Client: A tyrosine on one of the target's strands lies against several binder side chains at once. What are the two proteins?

Consultant: The target is a RodZ-like C-terminal domain-containing cytoskeleton protein from an unclassified Geomicrobium: MTFAETNNNESLFTVTGDSFAIDLEFDGESYIQILDERNGTVIGMDGVFSSDESFEVDDQDSITMNVGNTYGVTITVNGEELEYPVDTHHHFITLELEE

The binder is a helical miniprotein of 94 residues, starting as: NLGRRMRQFLRFLRTWGPKEREVLESIVEEEGIEPASEEVLDSMSEEEFRELRLNVFDITDEVILNGKSFEEVVEKYPESLRYVRLGLEELARQ

The two are predicted to dock like this:
Amino acid sequence: MTFAETNNNESLFTVTGDSFAIDLEFDGESYIQILDERNGTVIGMDGVFSSDESFEVDDQDSITMNVGNTYGVTITVNGEELEYPVDTHHHFITLELEE
Amino acid sequence: NLGRRMRQFLRFLRTWGPKEREVLESIVEEEGIEPASEEVLDSMSEEEFRELRLNVFDITDEVILNGKSFEEVVEKYPESLRYVRLGLEELARQ
């Protein structure tokens, strides 16, 4: 997984693999929303969460995660922990498959 | 007794950090934002309620990250800020 860029409140990462295996580990509460990056449609989670979650997205080349409290949740993508590229409470994380 | 949407909105506001919370409080206080109706909040469709929460994120992002004035965000999101005022007042009572 490779950090690509940050534009304001959104950061892009490129991910190797055929799908997104997402693990969320909470040590606080956070609003979480999983979006189809192309059209902004909610495709998973949509509310405030505080319990660990794991899911896979296997029918999309890109997704966006709206993370309302970056300090309260640790994200792992395809077994690799994502490092937030900015020190901000709210951030949009966009993941794109390389291949 | 609080309605379903109000309980959801308060839980949402509780996830915000102190810096973001202070920004929201300052906007509604300094710009004289009147609170919205709890009844109207509770009657929102799922889509309307989702949009409200997304607007609150944009308000704080615009001020904190993009240096927008309070006046600029009030012009963009006048109705959303009325619900923010409603929620903040209820949090203060709890």

That tyrosine is target Y31, and the binder approaches it mainly with helices 1 and 4. Every structure and binding effect here is computed, not measured.

Client: How does F12→L + D61→Y alter the interaction?

Consultant: It is predicted to be greatly diminished, with no reliable pose. Binder F12 in helix 1 rests on target Y31 and V48, while D61 in helix 4 hydrogen-bonds to target N9 and H90. Losing the ring, the carboxylate or both could be responsible.

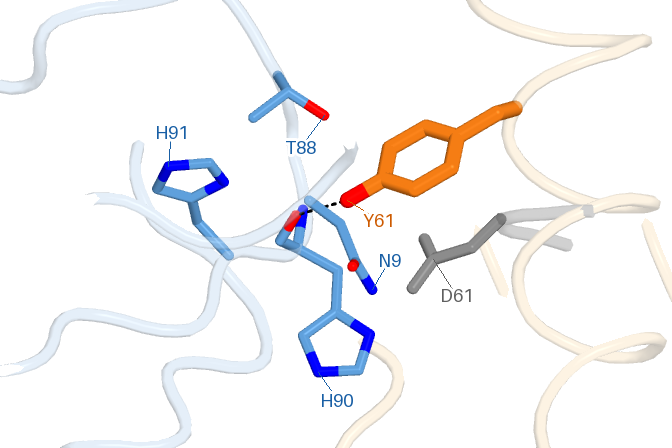
D61→Y near target N9 and H90, with the old side chain gray, the new one orange and target residues blue. Each close-up shows one of several predicted models, with close polar atoms joined by dashes; the discussion ignores those that don't recur across predictions.

Client: Does the E46→M + L65→I mutant bind more tightly than the starting design?

Consultant: No, far less tightly in the prediction. In helix 4, methionine removes a like charge near target D46 but finds no steady contact. Isoleucine adds target N8 to leucine's contact with N9, while binder N66 loses its hydrogen bond to N8. That seems little for so large a drop.

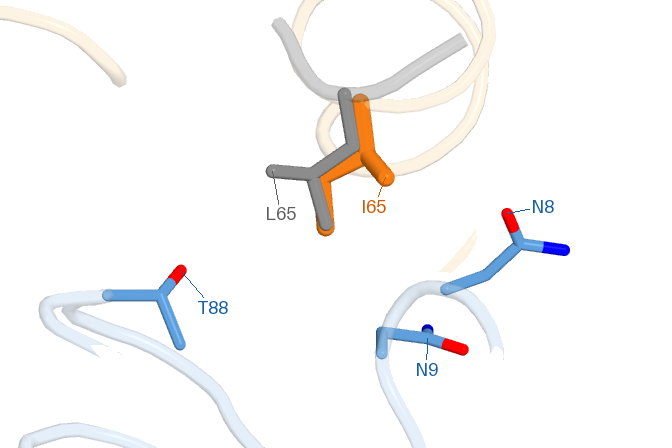
L65→I beside target N8 and N9.

Client: Does T15→S + L52→I weaken or strengthen the grip?

Consultant: It sharply weakens the predicted grip, leaving the pose uncertain. Binder T15 in helix 1 sits against target E29, S30 and V48, with a backbone hydrogen bond to H89. Serine lacks its methyl group, which may cost packing. L52 has no steady target contact, but isoleucine could disturb helix 4.

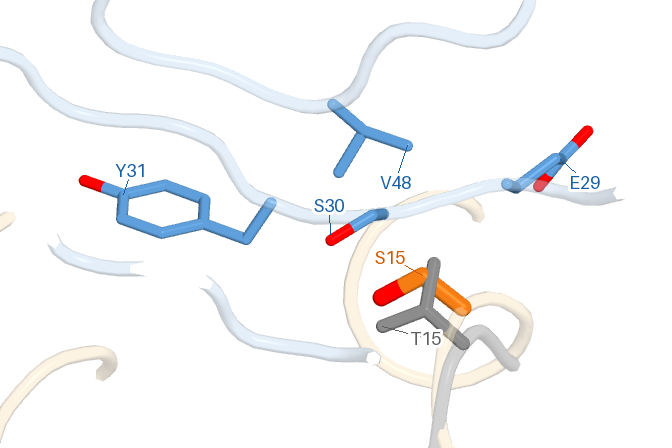
T15→S near target E29, S30 and V48.

Client: What does F57→S + N66→T do to the interaction?

Consultant: The modelled interaction is much diminished, without a dependable pose. Binder F57 in helix 4 covers target Y31, G68 and H90, which little serine could hardly do. Threonine also removes the amide at the position bonding to target N8.

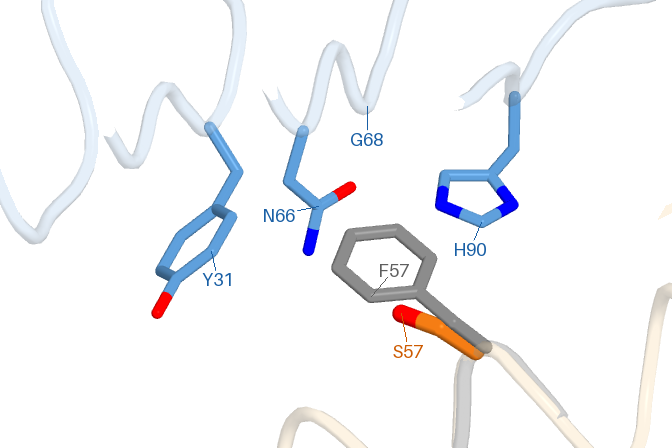
F57→S overlaid on the earlier pose, near target Y31, G68 and H90.

Client: Is L54→Q + D61→R a tighter binder?

Consultant: No, it is expected to be far looser, and its placement is unclear. Binder L54 in helix 4 only grazes target Q33 and N66. Arginine puts a long, positive side chain where a short acid bonds to target N9 and H90, a plausible mismatch.

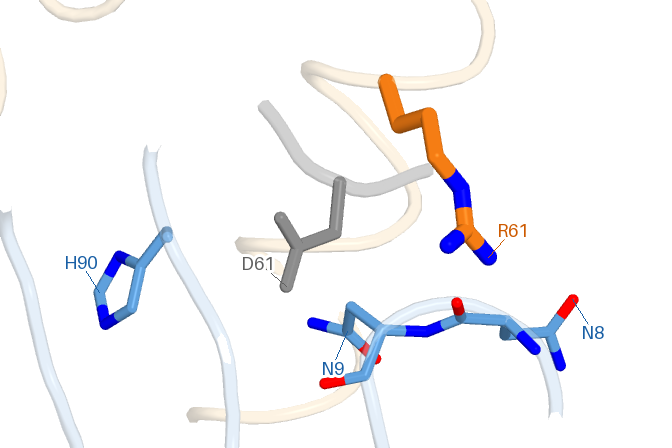
D61→R near target N8, N9 and H90.

Client: Which way does E31→A move the grip?

Consultant: The predicted grip strengthens greatly, and this mutant becomes the working design. Neither side chain at this helix 2 position makes steady target contact, so contacts don't explain it. Alanine favors helices and may steady the fold.

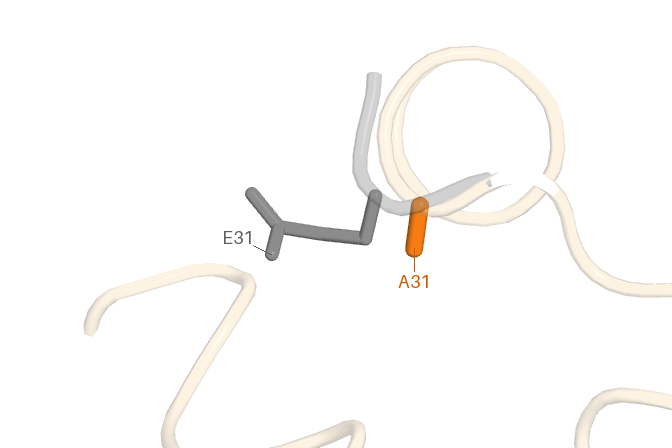
E31→A, with no target residue close enough to draw.

Client: On that background, how does R53→E + D61→F affect the interaction?

Consultant: It is heavily diminished in the model, with no trustworthy pose. Binder R53 in helix 4 lies against target Y31, and glutamate is shorter and oppositely charged. Phenylalanine cannot reproduce D61's hydrogen bonds to target N9 and H90.

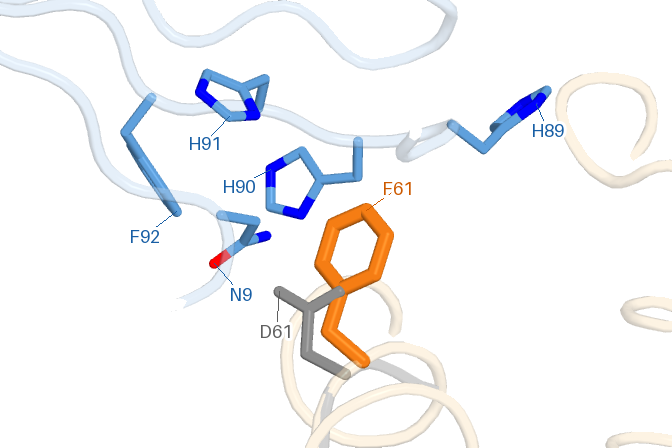
D61→F overlaid on the earlier pose, near target N9 and H90.

Client: Does R11→F + R50→K bind more tightly than the working design?

Consultant: No, predicted binding is far weaker and the pose unresolved. Binder R11 in helix 1 forms a salt bridge with target E29 and hydrogen-bonds to S50 and the V48 backbone, none of which phenylalanine can do. R50 in helix 4 pairs with target D46; lysine keeps the charge but changes the geometry.

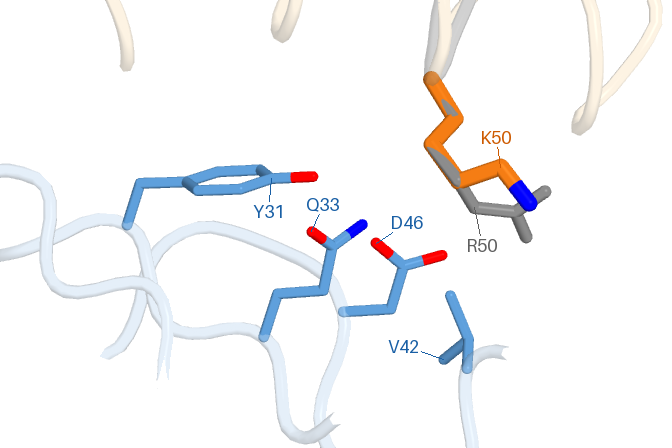
R50→K overlaid on the earlier pose, near target V42 and D46.

Client: Does T15→Y + F57→N loosen or firm up the hold?

Consultant: It loosens the computed hold severely, and no convincing pose emerges. Tyrosine may be too bulky for threonine's place against target E29 and V48. Asparagine offers a small polar group where F57 meets the rings of target Y31 and H90.

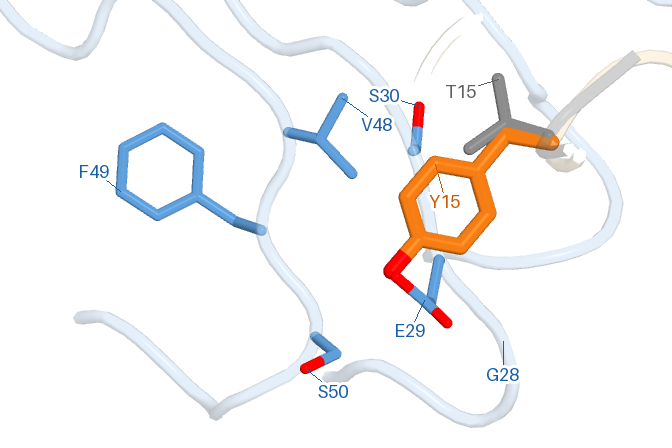
T15→Y overlaid on the earlier pose, near target E29, S30 and V48.

Client: How does the interaction respond to F57→L + N66→E?

Consultant: It is predicted to diminish greatly. Leucine keeps target Y31 and H90 but loses G68. Glutamate merely brushes target N8, where asparagine makes a hydrogen bond, and binder R11 loses its bond to target S50. Neither substitution can be singled out.

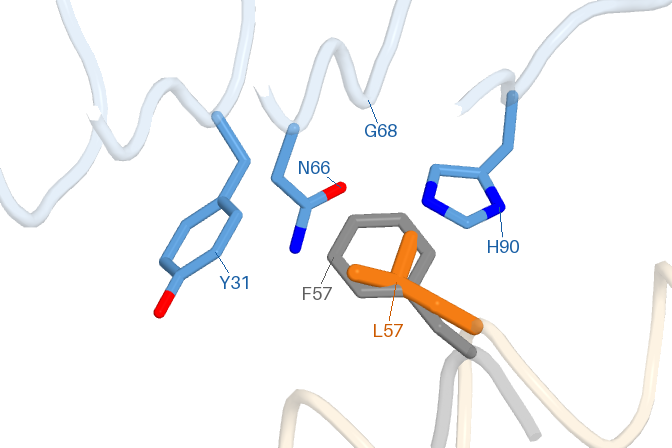
F57→L near target Y31, G68 and H90.

Client: Does N1→S + W16→L bind more tightly?

Consultant: Yes, more tightly by prediction, and both substitutions join the working design. Both lie in binder loops. Position 1 makes no steady target contact before or after, and leucine, like tryptophan, only skims target H89. The contacts leave the gain unexplained.

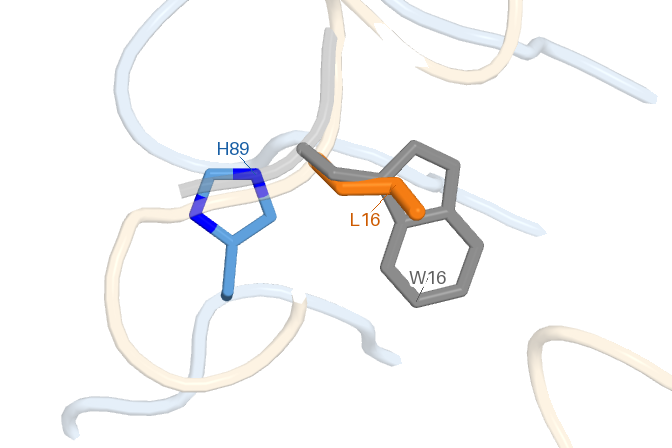
W16→L near target H89.

Client: Is the grip weaker or stronger with E20→H + R50→I?

Consultant: Much weaker in the model, with the pose in doubt. Binder E20 in helix 2 leans on target H89, and R50 lies against target V42 and D46. Isoleucine cannot keep the salt bridge to D46, though the histidine may contribute too.

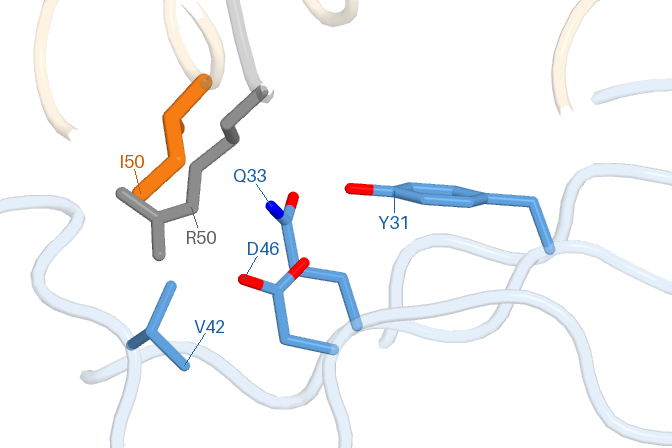
R50→I overlaid on the earlier pose, near target V42 and D46.

Client: What effect does R53→F + F57→L have on the interaction?

Consultant: The predicted interaction is essentially unaltered, so the working design stays. Phenylalanine takes over arginine's contact with target Y31, leucine this time retains Y31, G68 and H90, and binder L54 also reaches Y31. This patch apparently accepts more than one nonpolar arrangement.

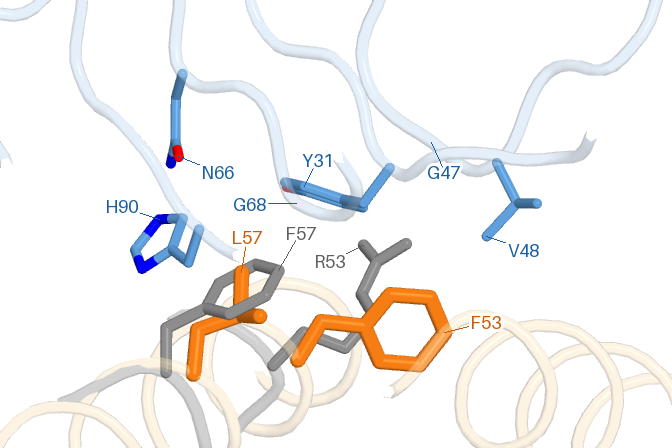
R53→F + F57→L around target Y31, G68 and H90.

Client: Does E46→M alone bind more tightly?

Consultant: No, it is computed to bind less tightly. Neither side chain makes steady target contact, and binder D61 even gains packing against target N9. The contacts don't account for the loss; perhaps this position prefers a polar residue.

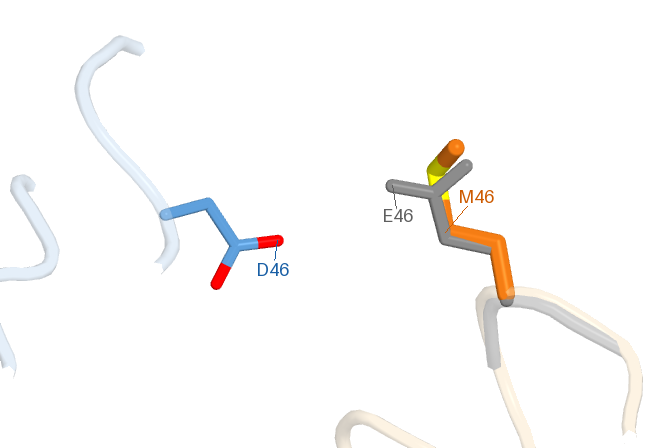
E46→M near target D46.

Client: Does L16→F + E46→I weaken or strengthen the grip?

Consultant: It weakens the expected grip. Phenylalanine grazes target H89 just as leucine does, and position 46 stays out of steady contact. A polar preference at 46 would fit, but the added ring could also matter.

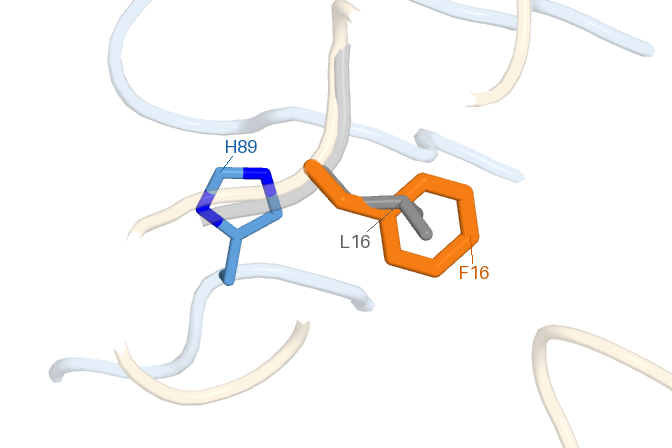
L16→F near target H89.

Client: How does L65→I alone change the interaction?

Consultant: It leaves the modelled interaction about the same and is not kept. Isoleucine touches target N8 as well as N9, so an extra contact need not bring a benefit.

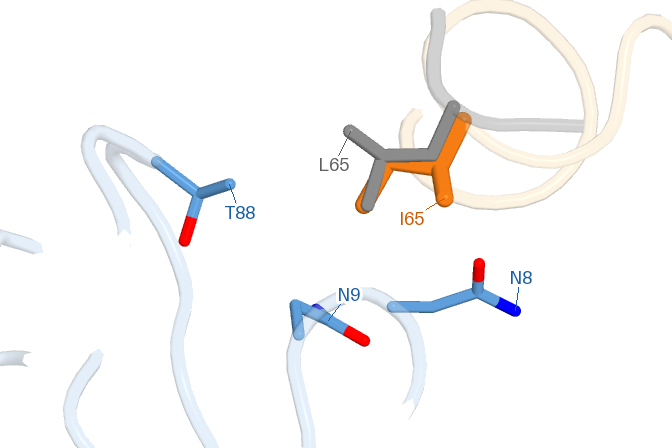
L65→I alongside target N8 and N9.

Client: Is binding tighter with F12→P + D61→L?

Consultant: No, it is predicted to be far looser, with no settled pose. Proline removes the ring lying on target Y31 and V48 and may distort helix 1. Leucine is near aspartate's size but cannot hydrogen-bond to target N9 or H90.

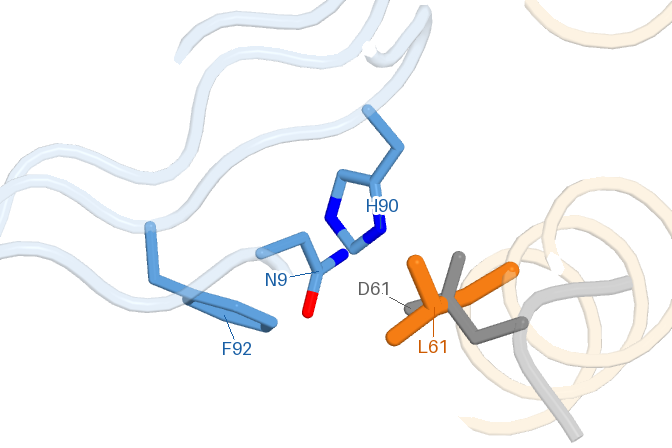
D61→L overlaid on the earlier pose, near target N9 and H90.

Client: What happens to the grip with T15→V + E20→N?

Consultant: It weakens greatly in the prediction. Valine preserves threonine's contacts, but asparagine scarcely reaches target H89. Binder R11 also loses its hydrogen bonds to target V48 and S50, and F12 loses V48, suggesting that helix 1 shifts.

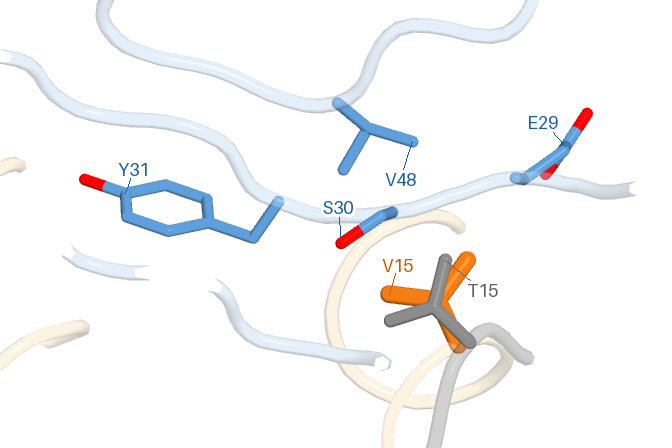
T15→V near target E29, S30 and V48.

Client: Which design comes out best overall?

Consultant: The one carrying N1→S + W16→L + E31→A, with a confidently modelled interface and far better predicted binding than the start: SLGRRMRQFLRFLRTLGPKEREVLESIVEEAGIEPASEEVLDSMSEEEFRELRLNVFDITDEVILNGKSFEEVVEKYPESLRYVRLGLEELARQ

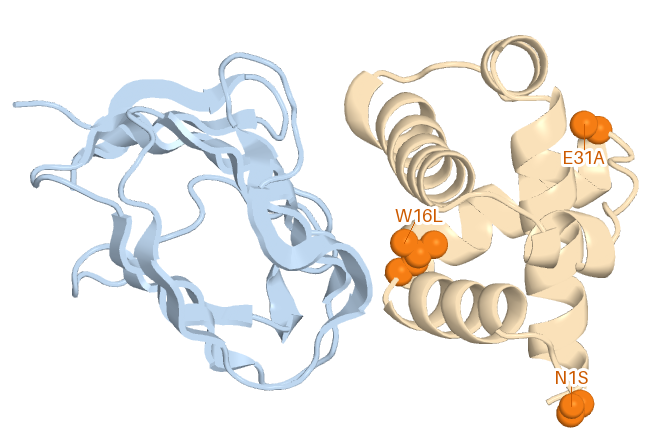
The final complex, with the target pale blue, the binder pale orange and side chains differing from the start as orange spheres.

Client: What does this target want from a binder?

Consultant: The predictions favor nonpolar cover around target Y31, bordered by polar partners. Binder F12 and F57 supply that cover with R53, although F53 with L57 does about as well. They favor arginines at binder 11 and 50 for target E29 and D46, compact T15 against V48, and E20 beside H89. At the target's N8, N9 and H90, they favor hydrogen bonding from binder D61 and N66, with leucine or isoleucine at 65.

The predictions disfavor small polar residues at binder 57, bulky or nonpolar ones at 61, and nonpolar ones at 46. Most of this evidence comes from paired substitutions, so individual preferences remain inferences. The predicted gains come from keeping the main contacts and changing positions that touch the target little or not at all.